# Side-chain changes in a minibinder against a Haloferax SRPBCC protein

A phenylalanine on a loop marked one side of the binding site, beside a helix rich in leucine and valine. The target was an SRPBCC family protein from Haloferax, possibly a single domain of it, and the binder had 72 residues. All structures and changes in binding were computed, and none was measured.

Target sequence: MHTVSQRRTIPAPLDDVWAVLDDFGGVENYNPNVEHAHITNGIETGEGATRQCEFYDGSSVQERIVSYDPETGYDVDFVDVGSIPVKEMHASIRVRELDDETTEVELTSRFVPKFGPLGWVVAKLLMKPKLEQTLADVLEGLEAHIETGTRIDEESRLLDAQTRTTT

Starting binder sequence: SPKEAAERLLRPLRGLLAVAQELGRELEAAEAAGLVDDSPKAPYTSGDSRNFIDWTIKHAREYIAKVERENQ

Predicted starting complex, target first:
Amino acid sequence: MHTVSQRRTIPAPLDDVWAVLDDFGGVENYNPNVEHAHITNGIETGEGATRQCEFYDGSSVQERIVSYDPETGYDVDFVDVGSIPVKEMHASIRVRELDDETTEVELTSRFVPKFGPLGWVVAKLLMKPKLEQTLADVLEGLEAHIETGTRIDEESRLLDAQTRTTT
Amino acid sequence: SPKEAAERLLRPLRGLLAVAQELGRELEAAEAAGLVDDSPKAPYTSGDSRNFIDWTIKHAREYIAKVERENQ
């Protein structure tokens, strides 16, 4: 099983960060790769909540919360991996209060590639670097969404990268 | 050096792209000849294989372009 993790310190209180992440069907607001997302089973949050994510490249996945710990995190199984060439894929989100204005968020992806040794090479050379960048982009989008209150789409991510004002 | 690190990454990426492209051509030829095994006992369907090959080609091209752009 391959594992990829990214962490980011977000200058926002835990409650603000958690409120965004806990809105499971609202992932399109902060994930710059998600064009549309919605809950598919009427369970909006917590264990069993299931969402479909449709990406700007035309692909989609379905994800279900399988472990849920309020204000701490949740674990997700990919019940439909879409076009991703994996046998299985899992994700986790963890939040930790650093102080009353600052939260650490960690995103982790775990997966098993298809196609044996060739799949292993593809995982090492392509899937892991892509996931490292994808998870980092999600964390940047989360921070930007919390800061601005606006949806972060593919164009917003590109503009943010060009006009970065980090000090 | 950053140029040496980029070349150490680019070589296997280009090799992987070439292998994936050749596998794609071989799959297309096998499909056209009716030689694919899509039985329930096959570990992967021809559709699974086509998806894997296409995914690999797309992402190898994108990553190669990114590395080349960042190290010019």
């Amino acid at each position: 099983m391959h594992t990829v993790s990214q962490r980011r310190t977000i200058p926002a209180p835990l409650d603000d960060v958690w409120a965004v992440l806990d809105d499971f069907g609202g992932v399109e607001n902060y994930n710059p790769n998600v064009e549309h997302a919605h809950i598919t089973n009427g369970i909006e949050t917590g264990e069993g909540a299931t969402r479909q994510c449709e990406f700007y490249d035309g692909s989609s996945v379905q994800e279900r919360i399988v472990s849920y710990d309020p204000e701490t995190g949740y674990d997700v199984d990919f019940v439909d991996v879409g076009s991703i060439p994996v046998k299985e894929m899992h994700a986790s989100i963890r939040v930790r209060e650093l102080d009353d204005e600052t939260t650490e968020v960690e995103l982790t992806s775990r997966f098993v590639p298809k196609f044996g040794p060739l799949g292993w090479v593809v995982a090492k050379l392509l899937m892991k670097p892509k996931l490292e960048q994808t998870l980092a982009d999600v964390l940047e989008g989360l921070e930007a969404h919390i800061e601005t209150g606006t949806r972060i789409d593919e164009e917003s991510r590109l503009l943010d990268a060009q006009t970065r004002t980090t000090t | 050096s950053p140029k040496e690190a980029a070349e150490r990454l680019l070589r296997p990426l280009r090799g992987l792209l070439a292998v994936a492209q050749e596998l794609g051509r071989e799959l297309e030829a096998a499909e056209a000849a009716g030689l694919v095994d899509d039985s329930p006992k096959a570990p992967y369907t021809s559709g699974d294989s086509r998806n894997f090959i296409d995914w690999t080609i797309k992402h190898a091209r994108e990553y190669i372009a990114k590395v080349e752009r960042e190290n010019q």

Each variant was made from the running best, initially the starting design, and compared with it. Changed residues belong to the binder, and the residues they touch belong to the target.

## 1. Ala60Tyr

Ala60, in the binder's second helix, rested against the target's Leu126. Ala60Tyr was expected to weaken binding greatly. No reliable complex emerged, possibly because a ring could not fit where a methyl group had sat.

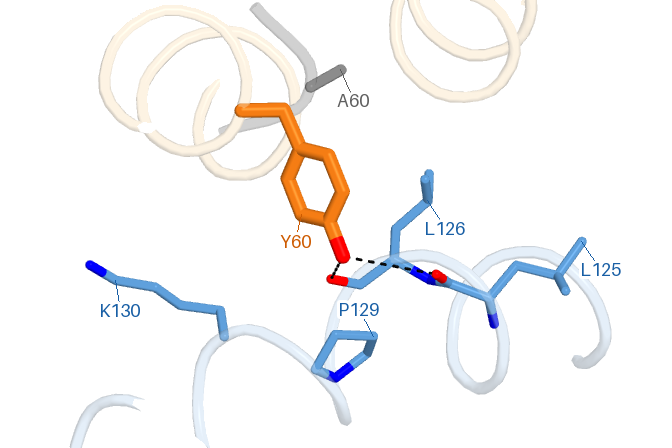
Ala60Tyr near target Leu125, Leu126 and Pro129, with the old side chain gray, the new one orange and target residues blue. Each close-up shows one of several predicted models, with close polar atoms joined by dashes; only those that persist from model to model count as bonds in the text.

## 2. Tyr44Glu + Asn51Ser + Tyr63Ile

Tyr44, on a binder loop, lay against Lys114 and Phe115 and hydrogen-bonded to the Phe115 backbone. In the second helix, Asn51 bonded to the Ser83 backbone, and Tyr63 covered Leu126 and Pro129. In the model, the combination seemed to hurt binding badly. The binder's placement became uncertain. Two aromatic rings and an amide had gone at once, so no single change could be blamed.

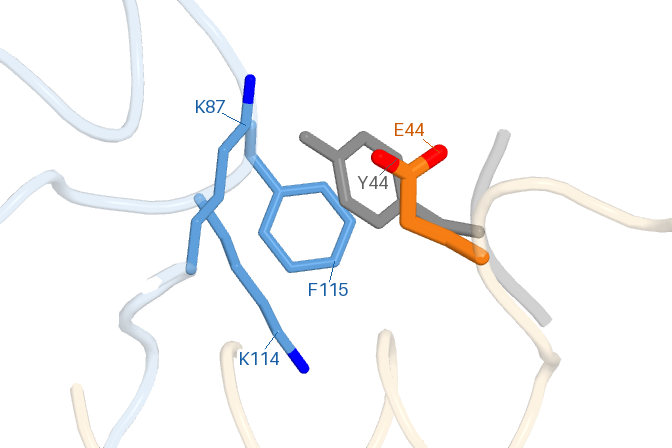
Tyr44Glu beside target Lys87, Lys114 and Phe115.

## 3. His59Gln

His59, in the second helix, leaned on Lys130. The predicted effect of His59Gln on binding was roughly neutral, and the change was not kept. Glutamine retained Lys130 and reached Leu126, while the binder's Trp55 lost Leu126, plausibly an even trade.

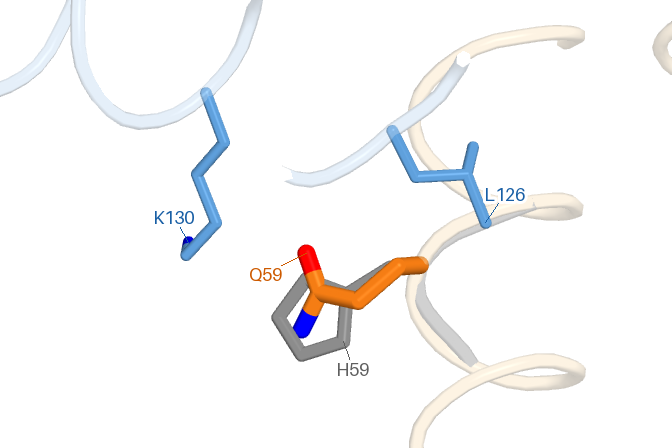
His59Gln with target Leu126 and Lys130.

## 4. Leu13Tyr

Leu13, in the first helix, only grazed Leu125 and Leu126. By the calculation, Leu13Tyr appeared to compromise binding severely. Tyrosine pressed against both leucines and hydrogen-bonded to the Leu125 backbone, but the binder's Tyr63 lost Leu126 and Pro129. The new ring may have gained its contacts by displacing a useful neighbor.

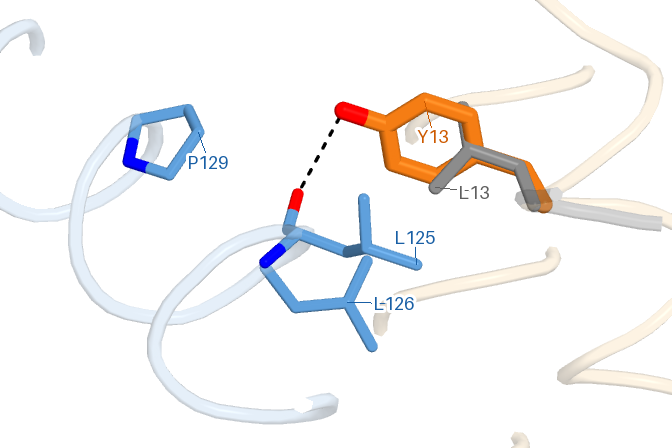
Leu13Tyr near target Leu125, Leu126 and Pro129.

## 5. Pro12Asp + Asn51Lys + Thr56Asp

Pro12, in the first helix, brushed Leu125. Asn51 bonded to Ser83, and Thr56, in the second helix, lightly touched Val122 and Leu126. Predicted binding was far worse than that of the running best, with no dependable binding mode. A carboxylate at position 56 would be costly to bury against nonpolar residues, though the other changes could also have contributed.

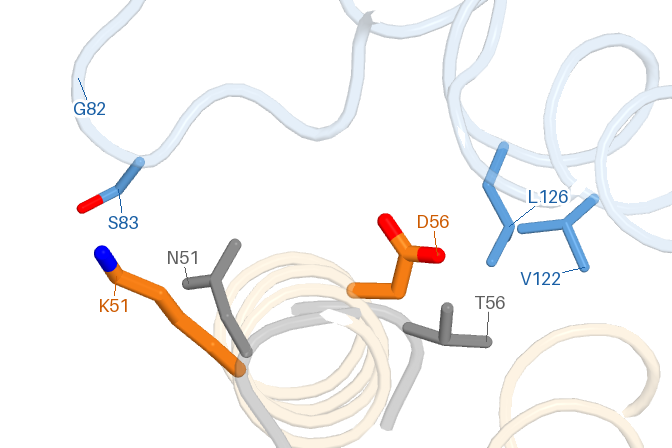
Thr56Asp and Asn51Lys with target Ser83, Val122 and Leu126.

## 6. Leu16Ile + Leu23Gln + Ser49Ala

In the first helix, Leu16 nestled against Val122, Leu125 and Leu126, while Leu23 skimmed Leu118. Ser49, in the second, touched Phe115. The variant was a large predicted regression from the running best and could not be placed reliably. Isoleucine branches closer to the backbone than leucine and may have fitted poorly, but its effect was not isolated.

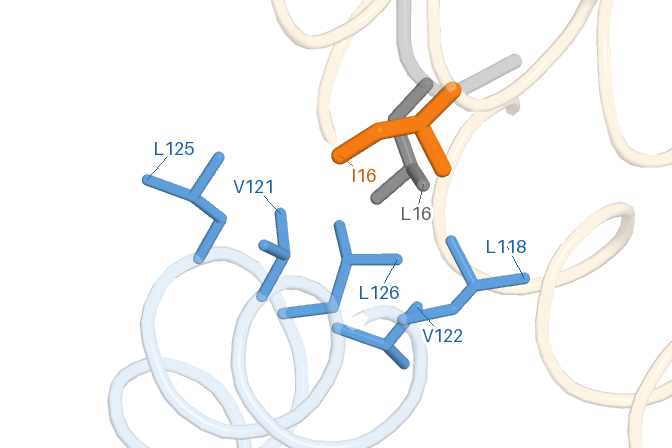
Leu16Ile facing target Val122, Leu125 and Leu126.

## 7. His59Leu

His59 lay against Lys130. His59Leu was expected to weaken binding sharply. Like glutamine, leucine touched Leu126 and Lys130 while the binder's Trp55 lost Leu126, but here its Ser49 also lost Phe115. Such similar contacts hardly explained the gap, although a polar side chain may be better suited beside the charged lysine.

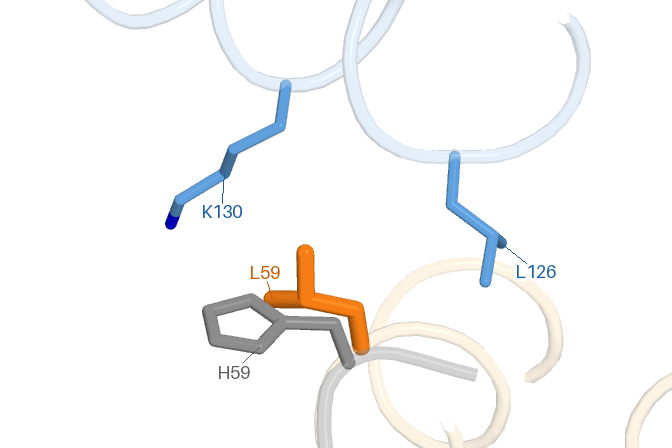
His59Leu with target Leu126 and Lys130.

## 8. Tyr44Trp

Tyr44 touched Lys114 and Phe115 and bonded to the latter's backbone. Tyr44Trp seemed to hurt modelled binding greatly. Tryptophan kept only the packing against Phe115, while the binder's Ser49 and Asn51 no longer packed against Phe115 and Ser83, respectively. Tyrosine's shape and hydrogen bond probably mattered more than aromatic bulk.

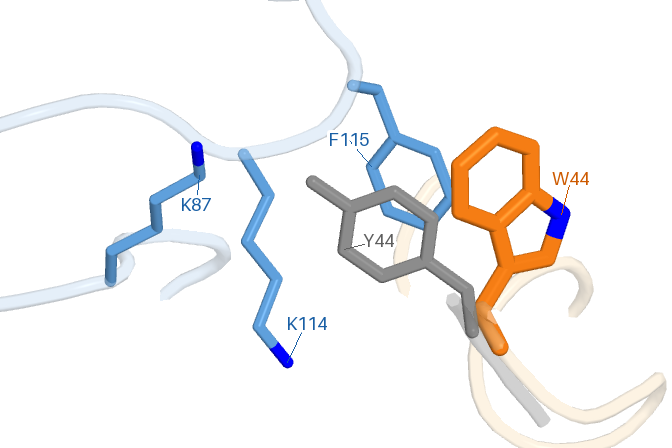
Tyr44Trp beside target Lys87, Lys114 and Phe115.

## 9. Pro12Glu + Ala60Leu + Tyr63Asn

Pro12 brushed Leu125, Ala60 touched Leu126, and Tyr63 spanned Leu126 and Pro129. The computed effect on binding was strongly unfavorable, and the complex was poorly defined. Crowding at position 60 would agree with Ala60Tyr, though the short asparagine may also have left Pro129 uncovered.

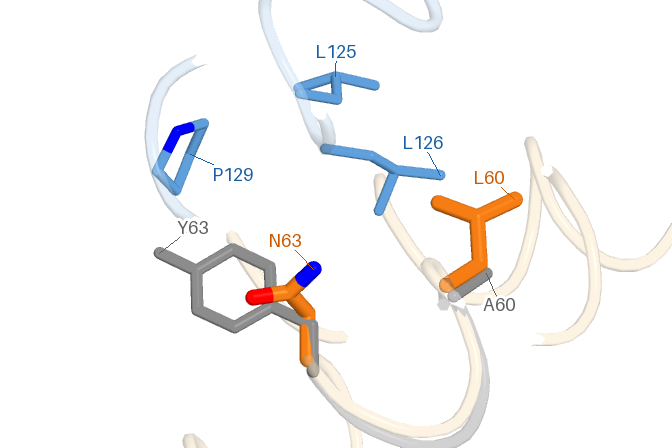
Tyr63Asn and Ala60Leu, laid onto the earlier design's pose, near target Leu125, Leu126 and Pro129.

## 10. Phe52Tyr

Phe52, in the second helix, sat among Pro85, Phe115, Leu118, Gly119 and Val122. In the prediction, Phe52Tyr appeared to compromise binding severely, leaving no credible complex. The only addition was a hydroxyl, which suggested that this nonpolar pocket lacked either room or a hydrogen-bonding partner for it.

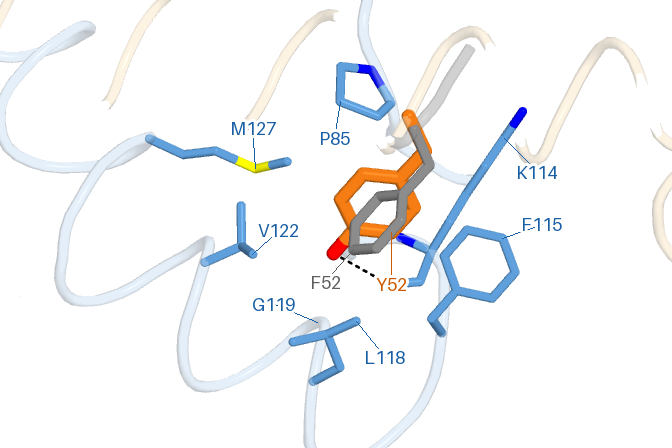
Phe52Tyr among target Pro85, Phe115, Leu118, Gly119 and Val122.

## 11. Trp55Thr

Trp55, a helical turn further along, stretched across Pro85, Val122, Leu126 and Met127. Predicted binding after Trp55Thr was far worse than that of the running best, and the binder found no settled position. Threonine was presumably too small to bridge the target's loop and helix as the indole had.

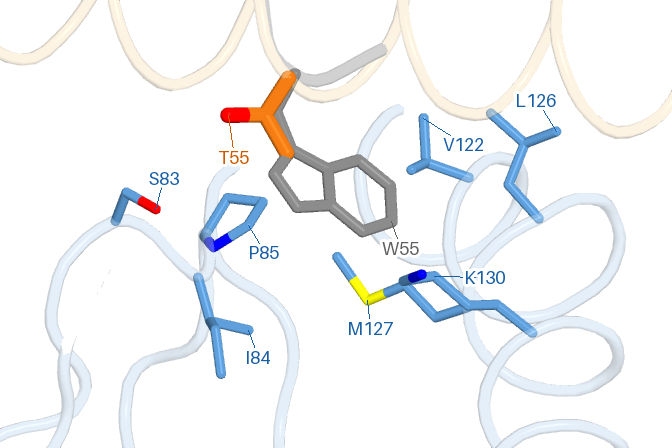
Trp55Thr, laid onto the earlier design's pose, near target Pro85, Val122, Leu126 and Met127.

## 12. Pro12Lys + Asp48Glu + Tyr63Arg

Pro12 brushed Leu125, Asp48 in the second helix formed a salt bridge with Lys114, and Tyr63 covered Leu126 and Pro129. The variant was a predicted improvement and became the running best, carrying all three changes forward.

Lys12 still only grazed Leu125, and Glu48 preserved the salt bridge. Arg63 kept the tyrosine's packing and added a hydrogen bond to the Leu125 backbone. Arginine's long stem can lie on nonpolar surface while its tip donates to a carbonyl, a plausible source of the gain, though the changes were not separated.

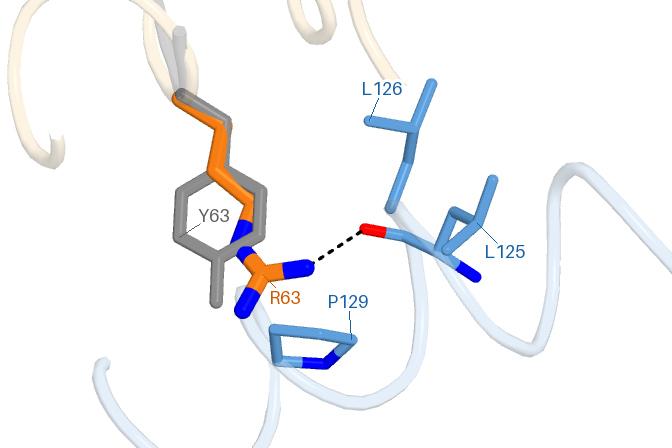
Tyr63Arg with target Leu125, Leu126 and Pro129.

## 13. Glu48Ile + Asn51Leu + Trp55Ser

Glu48 paired with Lys114, Asn51 bonded to Ser83, and Trp55 covered the patch between Pro85 and Met127. The combination was expected to weaken binding greatly and gave no trustworthy complex. Judging by Trp55Thr, losing the indole might have sufficed, but the side chains making the salt bridge and hydrogen bond had gone too.

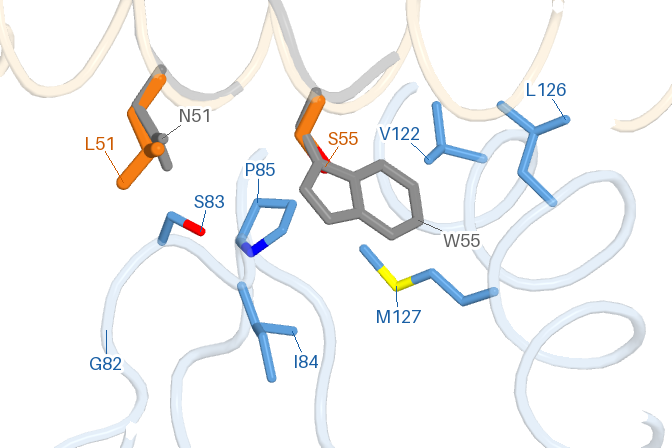
Trp55Ser and Asn51Leu, laid onto the earlier design's pose, near target Ser83, Pro85 and Met127.

## 14. Asn51Asp + His59Met + Arg63Glu

Asn51 and Arg63 bonded to the backbone at Ser83 and Leu125, respectively, and His59 now touched Leu126 as well as Lys130. These changes seemed to hurt computed binding badly, leaving the binder's position unresolved. Carboxylates cannot donate hydrogen bonds to backbone carbonyls, which offered one possible explanation.

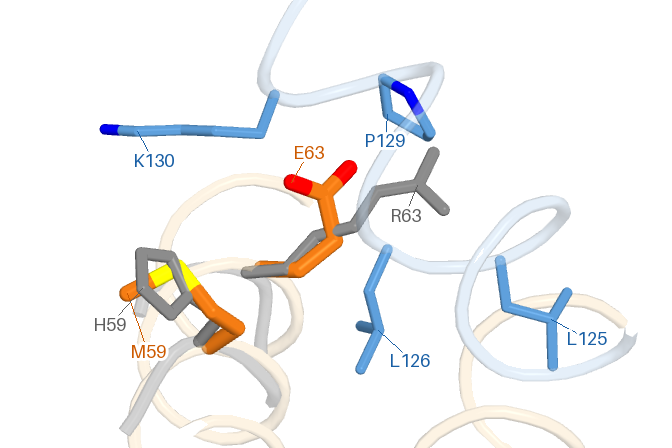
Arg63Glu and His59Met near target Leu125, Leu126, Pro129 and Lys130.

## 15. Leu16Val + Glu48Gln + Ala60Ile

Leu16 lay against Val122, Leu125 and Leu126, Glu48 paired with Lys114, and Ala60 touched Leu126. The predicted effect was highly unfavorable for binding, with no convincing complex. Shortening position 16, neutralizing position 48 or crowding position 60 could each have been responsible.

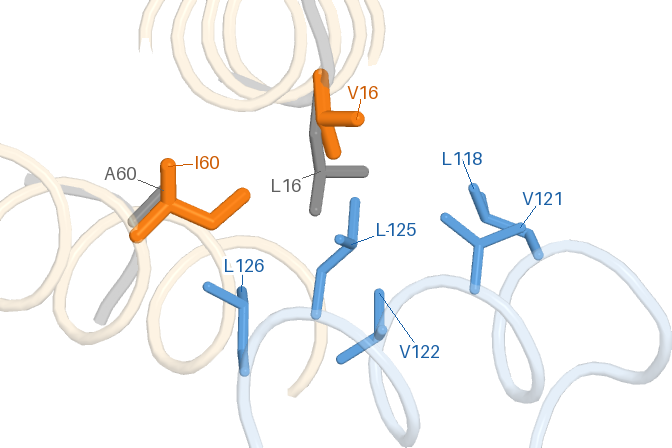
Leu16Val and Ala60Ile, laid onto the earlier design's pose, near target Val122, Leu125 and Leu126.

## 16. Leu9Ile + Leu13Arg + His59Tyr

In the first helix, Leu9 skimmed Leu125, and Leu13 grazed Leu125 and Leu126. His59 touched Leu126 and Lys130. In the model, the variant appeared to compromise binding severely.

Ile9 stayed peripheral, Tyr59 kept only Lys130, and Arg13 touched Leu126 and bonded to the Leu125 backbone. Elsewhere in the binder, Lys12 settled against Leu125, but Trp55 lost Leu126 and Arg63 lost its hydrogen bond. As with Leu13Tyr, a larger residue at position 13 may have competed with position 63.

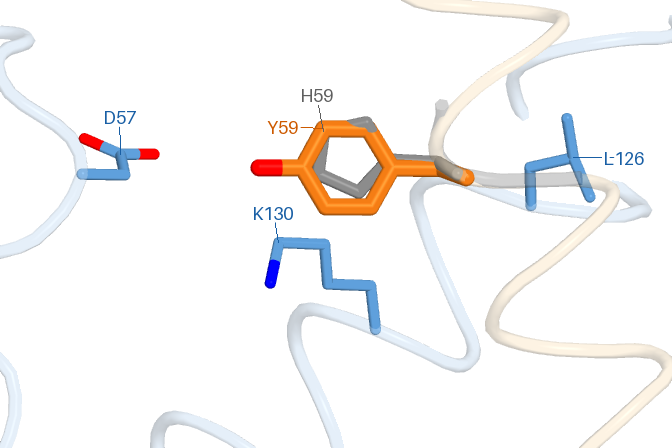
His59Tyr with target Asp57, Leu126 and Lys130.

## 17. Ser49Lys

Ser49 touched Phe115. Predicted binding after Ser49Lys was better than that of the running best, and the change was kept. Lysine had the same partner, so the contacts alone did not explain the gain. Its longer chain may have covered the ring more fully, or its charge may have interacted favorably with the aromatic face.

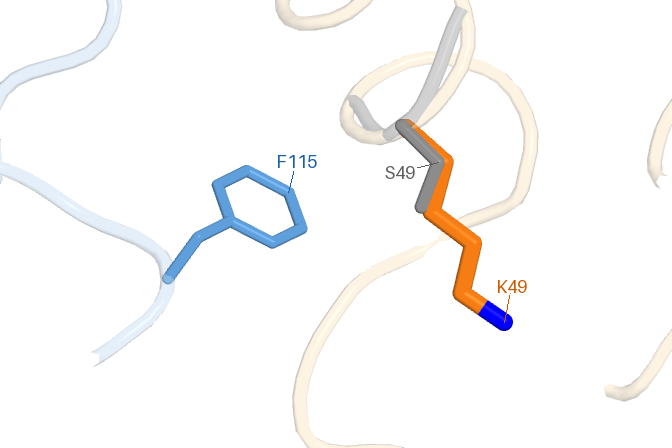
Ser49Lys beside target Phe115.

## The final design and the target's preferences

The best design carried Pro12Lys + Asp48Glu + Ser49Lys + Tyr63Arg. It was predicted to bind far better than the starting design, through a confidently modelled interface. That interface also included binder Thr56 against target Val122 and a salt bridge from binder Lys58 to target Asp57.

Final binder sequence: SPKEAAERLLRKLRGLLAVAQELGRELEAAEAAGLVDDSPKAPYTSGEKRNFIDWTIKHARERIAKVERENQ

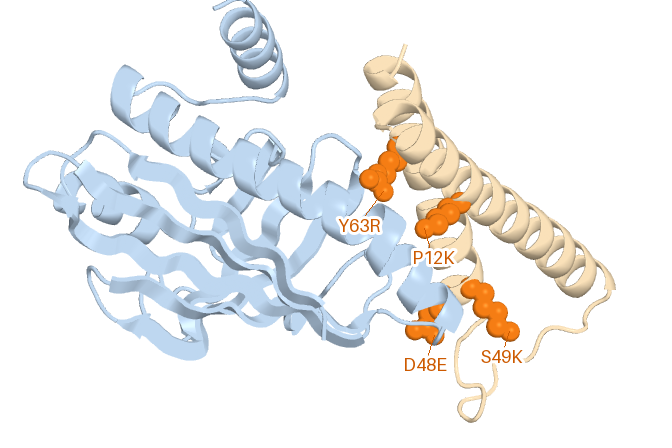
The final complex, with the target pale blue, the binder pale orange and side chains that differ from the start as orange spheres.

The predictions favored a closely fitted nonpolar core on the binder: phenylalanine at 52 in the pocket beside target Phe115, tryptophan at 55 between target Pro85 and the helix, and a small alanine at 60 against target Leu126. Around it, they favored tyrosine at 44, lysine at 49, and histidine or glutamine at 59. Evidence from combined changes, and so less certain, supported leucine at 16, an acid at 48 for target Lys114, and asparagine at 51 and arginine at 63 for the target's backbone.

They argued against a hydroxyl on the ring at 52, a small residue at 55, tryptophan at 44, leucine at 59, and added bulk at 13 or 60, particularly where a new contact came at the expense of an existing one.